Tuning a minibinder against a DUF961 domain-containing protein

The target is a DUF961 domain-containing protein from Eubacteriales.

Target sequence: MKGLGQFRQFDWAGFSAGKAYQVVGVSDWLDRDTGKRLGKRVDVVITSDNTQYEHRNGEQFTNLYERLTFKIEGSAAVDVAIGDTVIPVDAVARCYGEYSNQLSIVCKGVQIVQPQQAMPKVKG

Starting binder sequence: SFEKRLDKKIKELKKNVDPGTAKLMEKRLKRAKSEKEAEILLKHFMKNYKNNPEELERILKQQ

A model of the two together, with the target as the first chain:
Amino acid sequence: MKGLGQFRQFDWAGFSAGKAYQVVGVSDWLDRDTGKRLGKRVDVVITSDNTQYEHRNGEQFTNLYERLTFKIEGSAAVDVAIGDTVIPVDAVARCYGEYSNQLSIVCKGVQIVQPQQAMPKVKG
Amino acid sequence: SFEKRLDKKIKELKKNVDPGTAKLMEKRLKRAKSEKEAEILLKHFMKNYKNNPEELERILKQQ
């Protein structure tokens, strides 16, 4: 059976629960083939990781301090600064790479939240 | 240059952190893609080192 991978969904809500993200960079998101600007890239590091991972043989690990990039489609303004704590809005993620150990994350935007909160909190 | 400024930050951290933990911090800081990433990481490292140096060492060793 072919093509199944395109219909698999990464559990972003489960993965992101218990995490905090801090902005380390903001740049344009460009199409690889055409150079057209697709939107913005927000580079973050995981600064808190309380997610419950499945462990094998009692082995424990964390993704604390790993990098992620939130890719934001379109022309919407992305008003964040280096050092801001953020959450992505309506994130959809996919694993990729030779070892399926990298995430492609596309979202509608990011929202600045209070430091020390692991869960997204919508202000509005 | 970014590399020279990063090396300076690493030299300074070695004055305040035990050699084993400092080597682990250096390893992660050298993976940083920008000076801003390195600055944010170093701030978190020093805070966590002050609060629980053994836990920080454990976390950094797995990376």

All structures and outcomes here come from comparing computed models of the interface, not from measurement.

Step 1. Problem: Relative to the starting design, our first parent, would Glu37Arg/Leu60Ser in the binder be expected to raise or lower binding? Solution: Lower it, most likely by a lot, so the parent stays. Glu37, on helix 3, lies against target Val24 and Val45 and forms a salt bridge with target Arg67, while Leu60, on helix 4, touches target Tyr65. The variant cannot be placed reliably on the target. Charge repulsion and lost hydrophobic contact are both plausible causes.

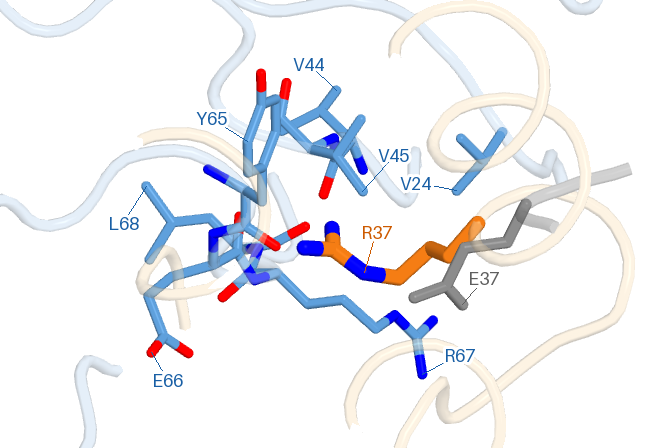
Glu37Arg overlaid on the parent's pose, with the old side chain gray, the new one orange, and target residues including Val24, Val45 and Arg67 blue. Here and below, any dashes link polar atoms that lie close in one sampled model; a bond that most other predictions lack is treated as absent in the text.

Step 2. Problem: What is the verdict on Glu37Asp/Lys50Glu? Solution: Detrimental, by prediction, and the pair is dropped. Lys50, on helix 3, has no consistent partner on the target, and the variant yields no trustworthy complex. Aspartate keeps the charge at position 37 but is one carbon shorter, so it may reach target Arg67 less easily. The charge reversal at position 50 could also contribute.

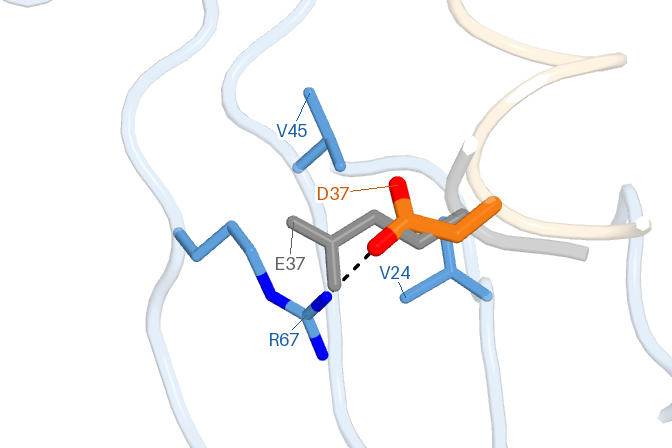
Glu37Asp beside target Val24, Val45 and Arg67.

Step 3. Problem: Does the Lys36Gln/Glu37Pro version improve on the parent? Solution: No, predicted binding declines steeply. In the parent, Lys36 rests against target Ile82, but the variant's contacts are too uncertain to read. Proline cannot form the salt bridge to target Arg67 and may also distort helix 3. Neither substitution is kept.

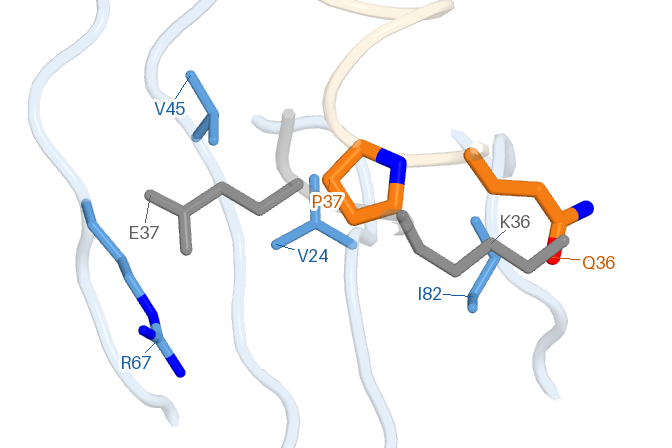
Lys36Gln/Glu37Pro with target Val24, Val45, Arg67 and Ile82.

Step 4. Problem: Is Lys36Ile/Asn48Asp bad news for binding? Solution: No, the prediction is good news, and this variant becomes the parent. Ile36 keeps the contact with target Ile82 and adds target Val24, a hydrophobic pair that should suit a branched nonpolar side chain. Further along helix 3, Asp48 hydrogen-bonds to target Tyr65, as asparagine does. Binder Gln62 also gains a hydrogen bond to the backbone of target Gln60. The substitutions arrive together, so neither can claim the credit.

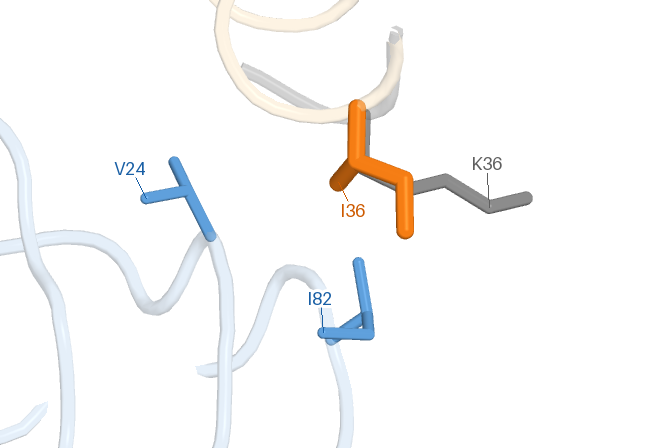
Lys36Ile beside target Val24 and Ile82.

Step 5. Problem: What consequence does Arg31Glu/Leu56Phe have for binding? Solution: Essentially none is predicted, and the parent is retained. Position 31, on helix 2, trades its salt bridge with target Glu66 for a hydrogen bond from its own backbone to target Arg67, which may compensate. On helix 4, Phe56 lies against target Tyr65, as leucine does.

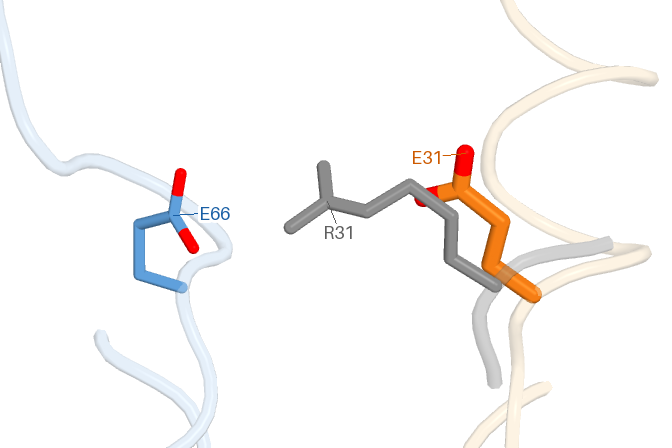
Arg31Glu with target Glu66.

Step 6. Problem: Does Ala32Ile/Glu37Arg reduce binding? Solution: Yes, in the model it does, so we discard it. Arg37 still covers target Val24 and Val45, but sets a positive charge beside target Arg67 in place of the salt bridge. Binder Arg31 loses its bridge to target Glu66 too. Loop position 32 gives up only a glancing contact with target Arg67, which makes the charge reversal the likelier cause.

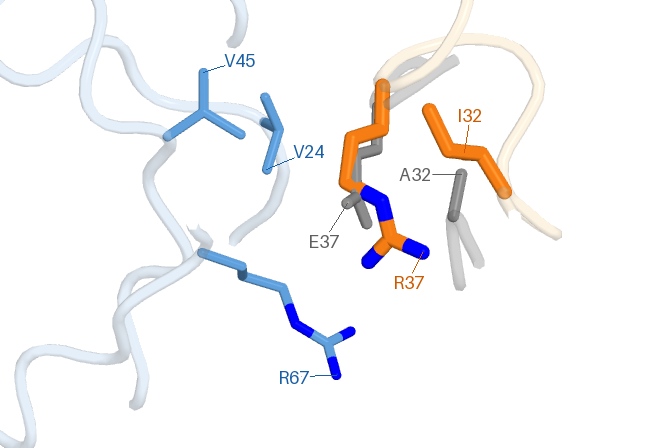
Ala32Ile/Glu37Arg with target Val24, Val45 and Arg67.

Step 7. Problem: Would Glu37Trp/Gln62His be expected to raise or lower binding? Solution: Lower it sharply, most likely, and the parent stands. Trp37 touches target Val24, Val45 and Arg67 but offers no negative charge, while binder Ile36 loses target Val24. On helix 4, His62 gives up the contacts with target Phe61 and the Gln60 backbone, although binder Arg58 now bonds to that backbone. Bulk at position 37 seems a poor substitute for the salt bridge, with the losses at 62 perhaps adding to the cost.

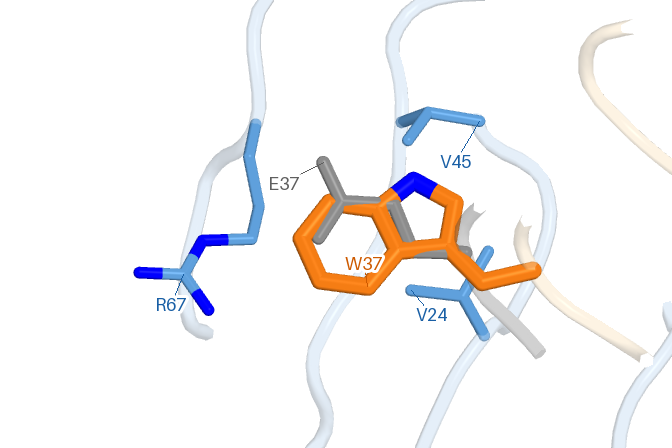
Glu37Trp beside target Val24, Val45 and Arg67.

Step 8. Problem: What is the verdict on Lys33Arg/Ile59Phe? Solution: Detrimental to computed binding, so it is set aside. Arg33, in the loop before helix 3, keeps a positive charge next to target Arg67. On helix 4, Ile59 spans target Thr62, Leu64 and Tyr65, whereas Phe59 misses the tyrosine. The ring may fit poorly, or arginine may be less welcome in the loop than lysine.

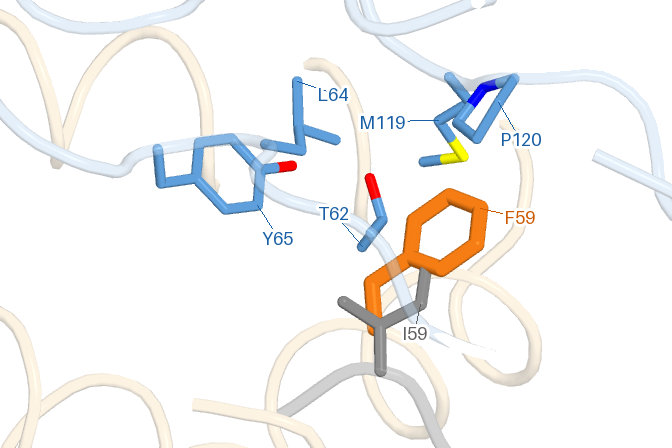
Ile59Phe with target residues including Thr62, Leu64 and Tyr65.

Step 9. Problem: Compared with the parent, does Asp48Leu/Leu56Lys improve binding? Solution: No, modelled binding falls a long way, and neither substitution survives. Leu48 cannot hydrogen-bond to target Tyr65, and Lys56 no longer rests against it. Binder Leu60 also loses that tyrosine, though His44 gains it, and Ile59 loses target Thr62. Stripping both polar and nonpolar partners from target Tyr65 probably explains the drop.

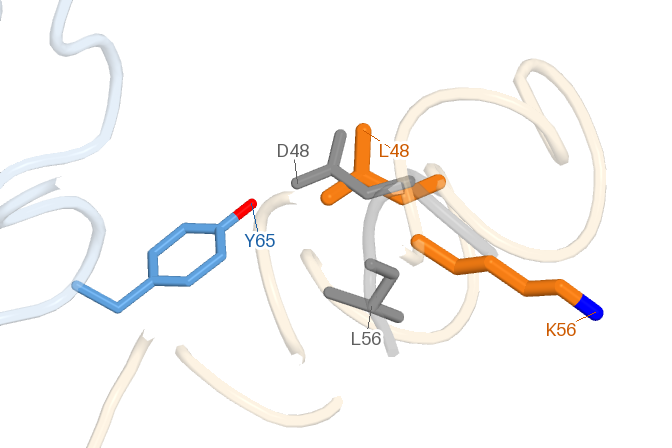
Asp48Leu/Leu56Lys with target Tyr65.

Step 10. Problem: Is Arg28Glu/Arg31Gln bad news for the binder? Solution: Yes, very bad news in the prediction, so the parent remains. These helix 2 arginines supply a hydrogen bond to the backbone of target Tyr65 and a salt bridge to target Glu66, respectively, and both vanish. Glu28 does pair with target Arg67, which Gln31 only grazes, but binder Lys33 loses that arginine and Glu37 loses target Val45. The new salt bridge apparently cannot repay these losses.

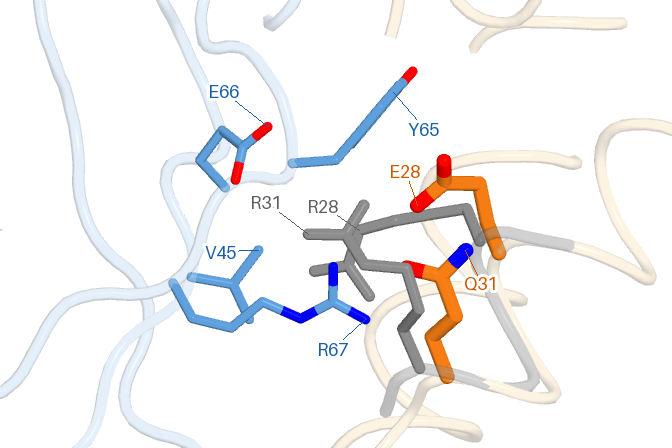
Arg28Glu/Arg31Gln with target Val45, Tyr65, Glu66 and Arg67.

Step 11. Problem: What does Phe45Tyr/Ile59Trp do to binding? Solution: Predicted binding becomes much weaker, and the pair is rejected. Tyr45, on helix 3, still meets target Tyr65, while Trp59 touches target Thr62 and Leu64 but not Tyr65. Binder Arg28 loses its bond to the Tyr65 backbone, and Ile40 loses target Gln22. An added hydroxyl and a large ring may together crowd the space around the target tyrosine.

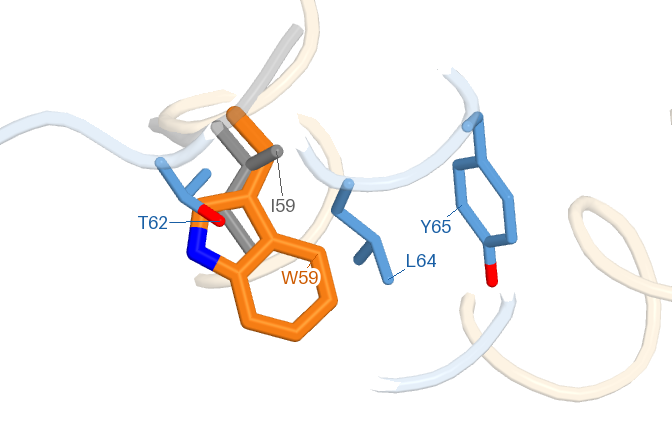
Ile59Trp beside target Thr62, Leu64 and Tyr65.

Step 12. Problem: Does Ser34Ala/Ile59Ala reduce binding? Solution: No, computed binding roughly holds, and the parent is unchanged. Loop residue Ser34 only brushes target Val24, so has little to lose. Ala59 retains just target Thr62, and binder Ile36, Ile40 and Leu56 shed contacts too. New ones may offset this: binder Met25 meets target Tyr65, Gln62 leans on target Gln60, and Gln63 bonds to the backbone of target Thr62. Position 59 evidently need not always touch the tyrosine.

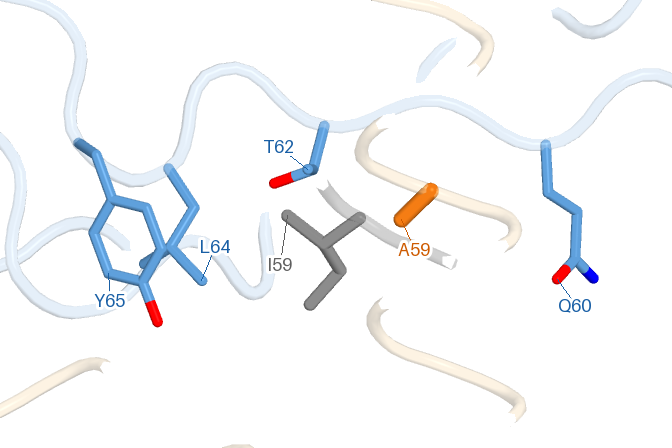
Ile59Ala with target Gln60, Thr62, Leu64 and Tyr65.

Step 13. Problem: Should we expect Arg28Leu/Ile40Asp to raise or lower binding? Solution: Lower it greatly, according to the model, so it goes no further. No dependable bound arrangement emerges, leaving us to reason from the parent. Leucine cannot reproduce the Arg28 hydrogen bond to the target backbone. Ile40, on helix 3, covers target Gln22 and Val24, where aspartate would bring a charge against a partly hydrophobic surface.

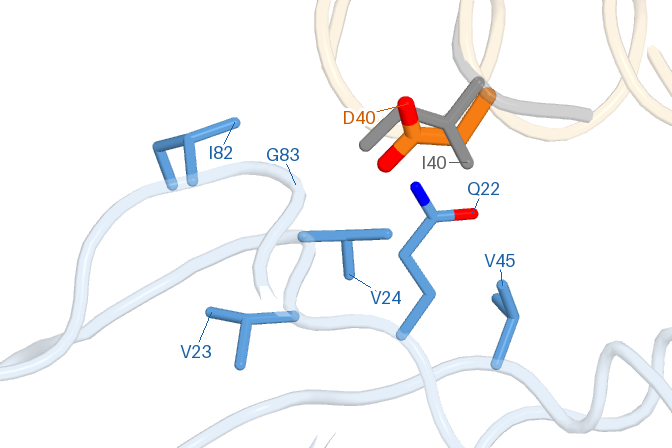
Ile40Asp overlaid on the parent's pose, with target residues including Gln22, Val24, Val45 and Ile82.

Step 14. Problem: What is the verdict on Lys33Tyr/Ile59Trp? Solution: Beneficial, by prediction, and this variant is the new parent. Tyr33 lies against target Arg67 without lysine's repelling charge, and Trp59 now spans target Thr62, Leu64 and Tyr65. Binder Glu55 gains target Leu64 and a hydrogen bond to the backbone of target Asp49. Gln62 moves its backbone partner from target Gln60 to Thr62, and Leu60 leaves target Tyr65. Step 11 puts the same tryptophan into the same parent, so the accompanying substitution makes the difference between them.

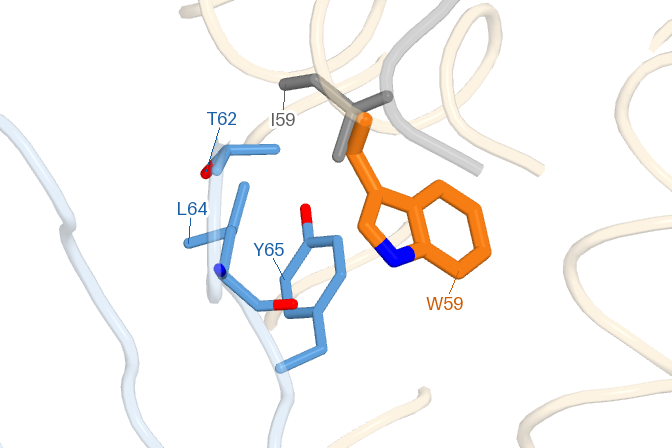
Ile59Trp with target Thr62, Leu64 and Tyr65.

Step 15. Problem: Does the Tyr33Gly/Trp59Val version improve on this parent? Solution: No, predicted binding declines, so both aromatic residues stay. Gly33 hardly reaches target Arg67, and binder Arg28 again sits near that like charge. Val59 still touches target Thr62, Leu64 and Tyr65, but binder Glu55 loses target Asp49 and Leu64. The smaller residues probably bury less surface, and contacts gained by binder Arg31 and Leu60 seem not to compensate.

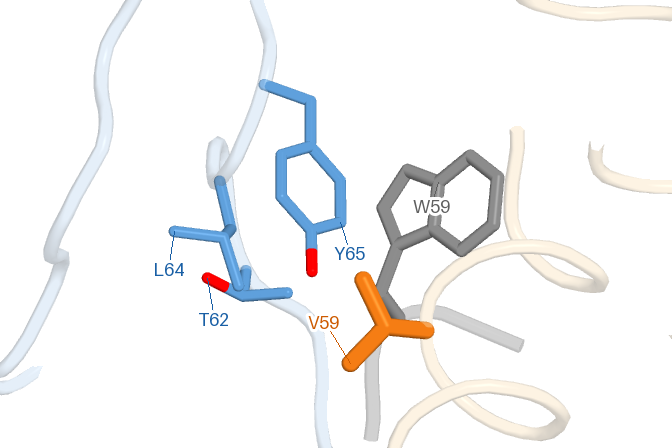
Trp59Val beside target Thr62, Leu64 and Tyr65.

Step 16. Problem: Is Arg28Leu/Leu41Ile bad news for binding? Solution: Yes, the predicted loss is large, and the parent is kept. Leu28 touches target Tyr65 but cannot bond to its backbone. Ile41, on helix 3, keeps leucine's contacts with target Val45 and Tyr65, yet binder Ile36 and Ile40 both lose target Val24, and Glu55 loses target Asp49. Steps 10 and 13 also point toward Arg28, although isoleucine's different branching may disturb the helix here.

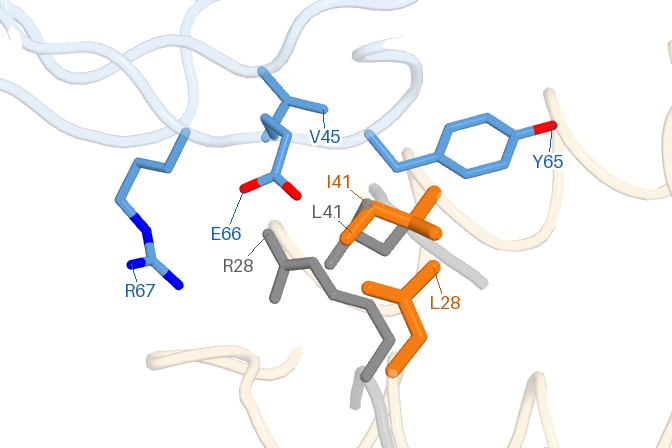
Arg28Leu/Leu41Ile with target Val45, Tyr65, Glu66 and Arg67.

Step 17. Problem: What consequence does Glu55Pro/Gln62Asp have? Solution: Modelled binding is about unchanged, and the pair is not adopted. On helix 4, Pro55 gives up target Ser48 and Asp49 and only skims Leu64, which binder Trp59 loses. Asp62 exchanges the hydrogen bond to target Thr62 for contact with target Phe61. The contacts do not explain why this costs so little, unless those interactions are minor.

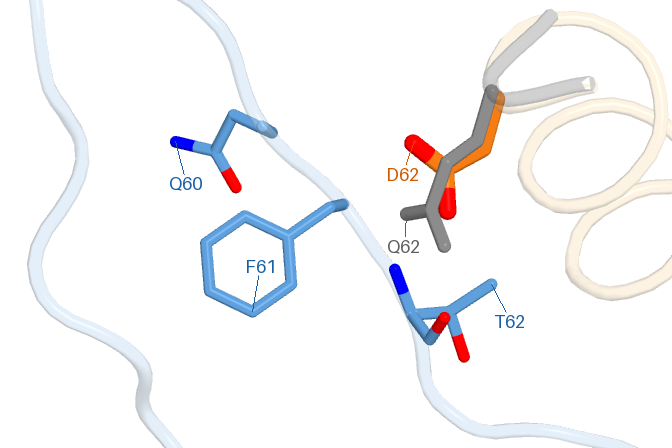
Gln62Asp beside target Gln60, Phe61 and Thr62.

Step 18. Problem: Does Tyr33His/Asp48Asn reduce binding? Solution: Yes, it is predicted to reduce it severely, so the parent stands. The variant has no reliable placement to inspect. Histidine may cover target Arg67 less well than tyrosine, and neutral asparagine may bond more weakly to target Tyr65. Since Asn48 makes that bond in the starting design, the size of the drop remains unexplained.

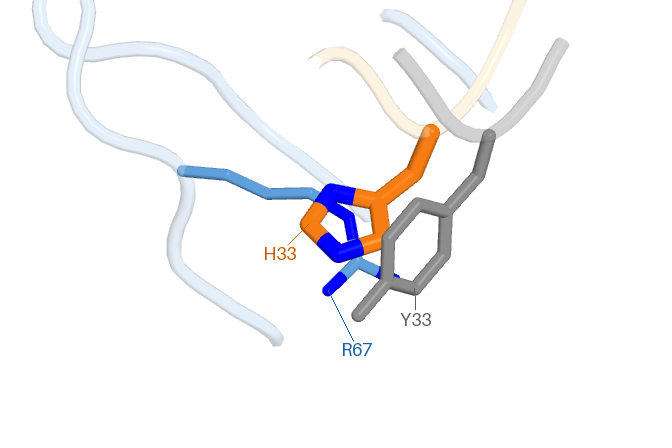
Tyr33His beside target Arg67.

The best design overall is the one from step 14. It carries Lys33Tyr/Lys36Ile/Asn48Asp/Ile59Trp, has a confidently modelled interface, and is predicted to bind far better than the start.

Final binder sequence: SFEKRLDKKIKELKKNVDPGTAKLMEKRLKRAYSEIEAEILLKHFMKDYKNNPEELERWLKQQ

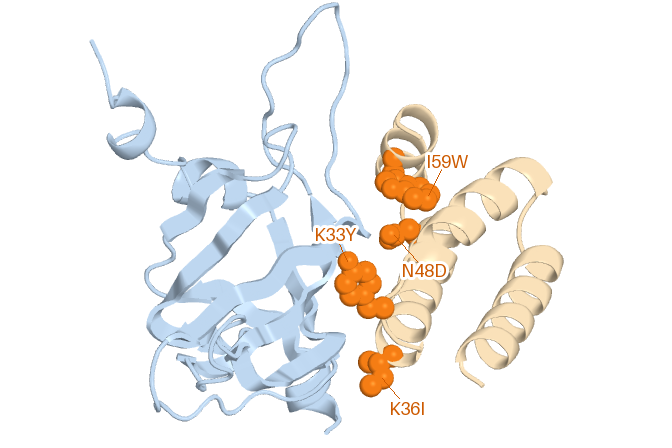
The whole final complex, with the target pale blue, the binder pale orange, and side chains that differ from the start as orange spheres.

What does this target want from a binder? Substitutions come in pairs throughout, so lessons about single positions are inferences. The predictions most consistently favor binder Glu37, paired with target Arg67, and binder Arg28, bonded to the backbone of target Tyr65. They favor surrounding that tyrosine with hydrophobic Leu41, Phe45 and Leu56, plus a hydrogen-bond acceptor in Asp48. Nonpolar Ile36 and Ile40 suit the patch around target Val24, and Tyr33 against target Arg67 is favored together with Trp59 across target Thr62, Leu64 and Tyr65. Binder positions 31, 55 and 62 appear more forgiving.

The predictions argue against reversing, shortening or removing the acid at binder position 37, replacing Arg28, and putting charges at hydrophobic positions 40 and 56. They also caution against treating bulk at position 59 as a gain in itself, since tryptophan there fares well with Tyr33 and poorly with Tyr45.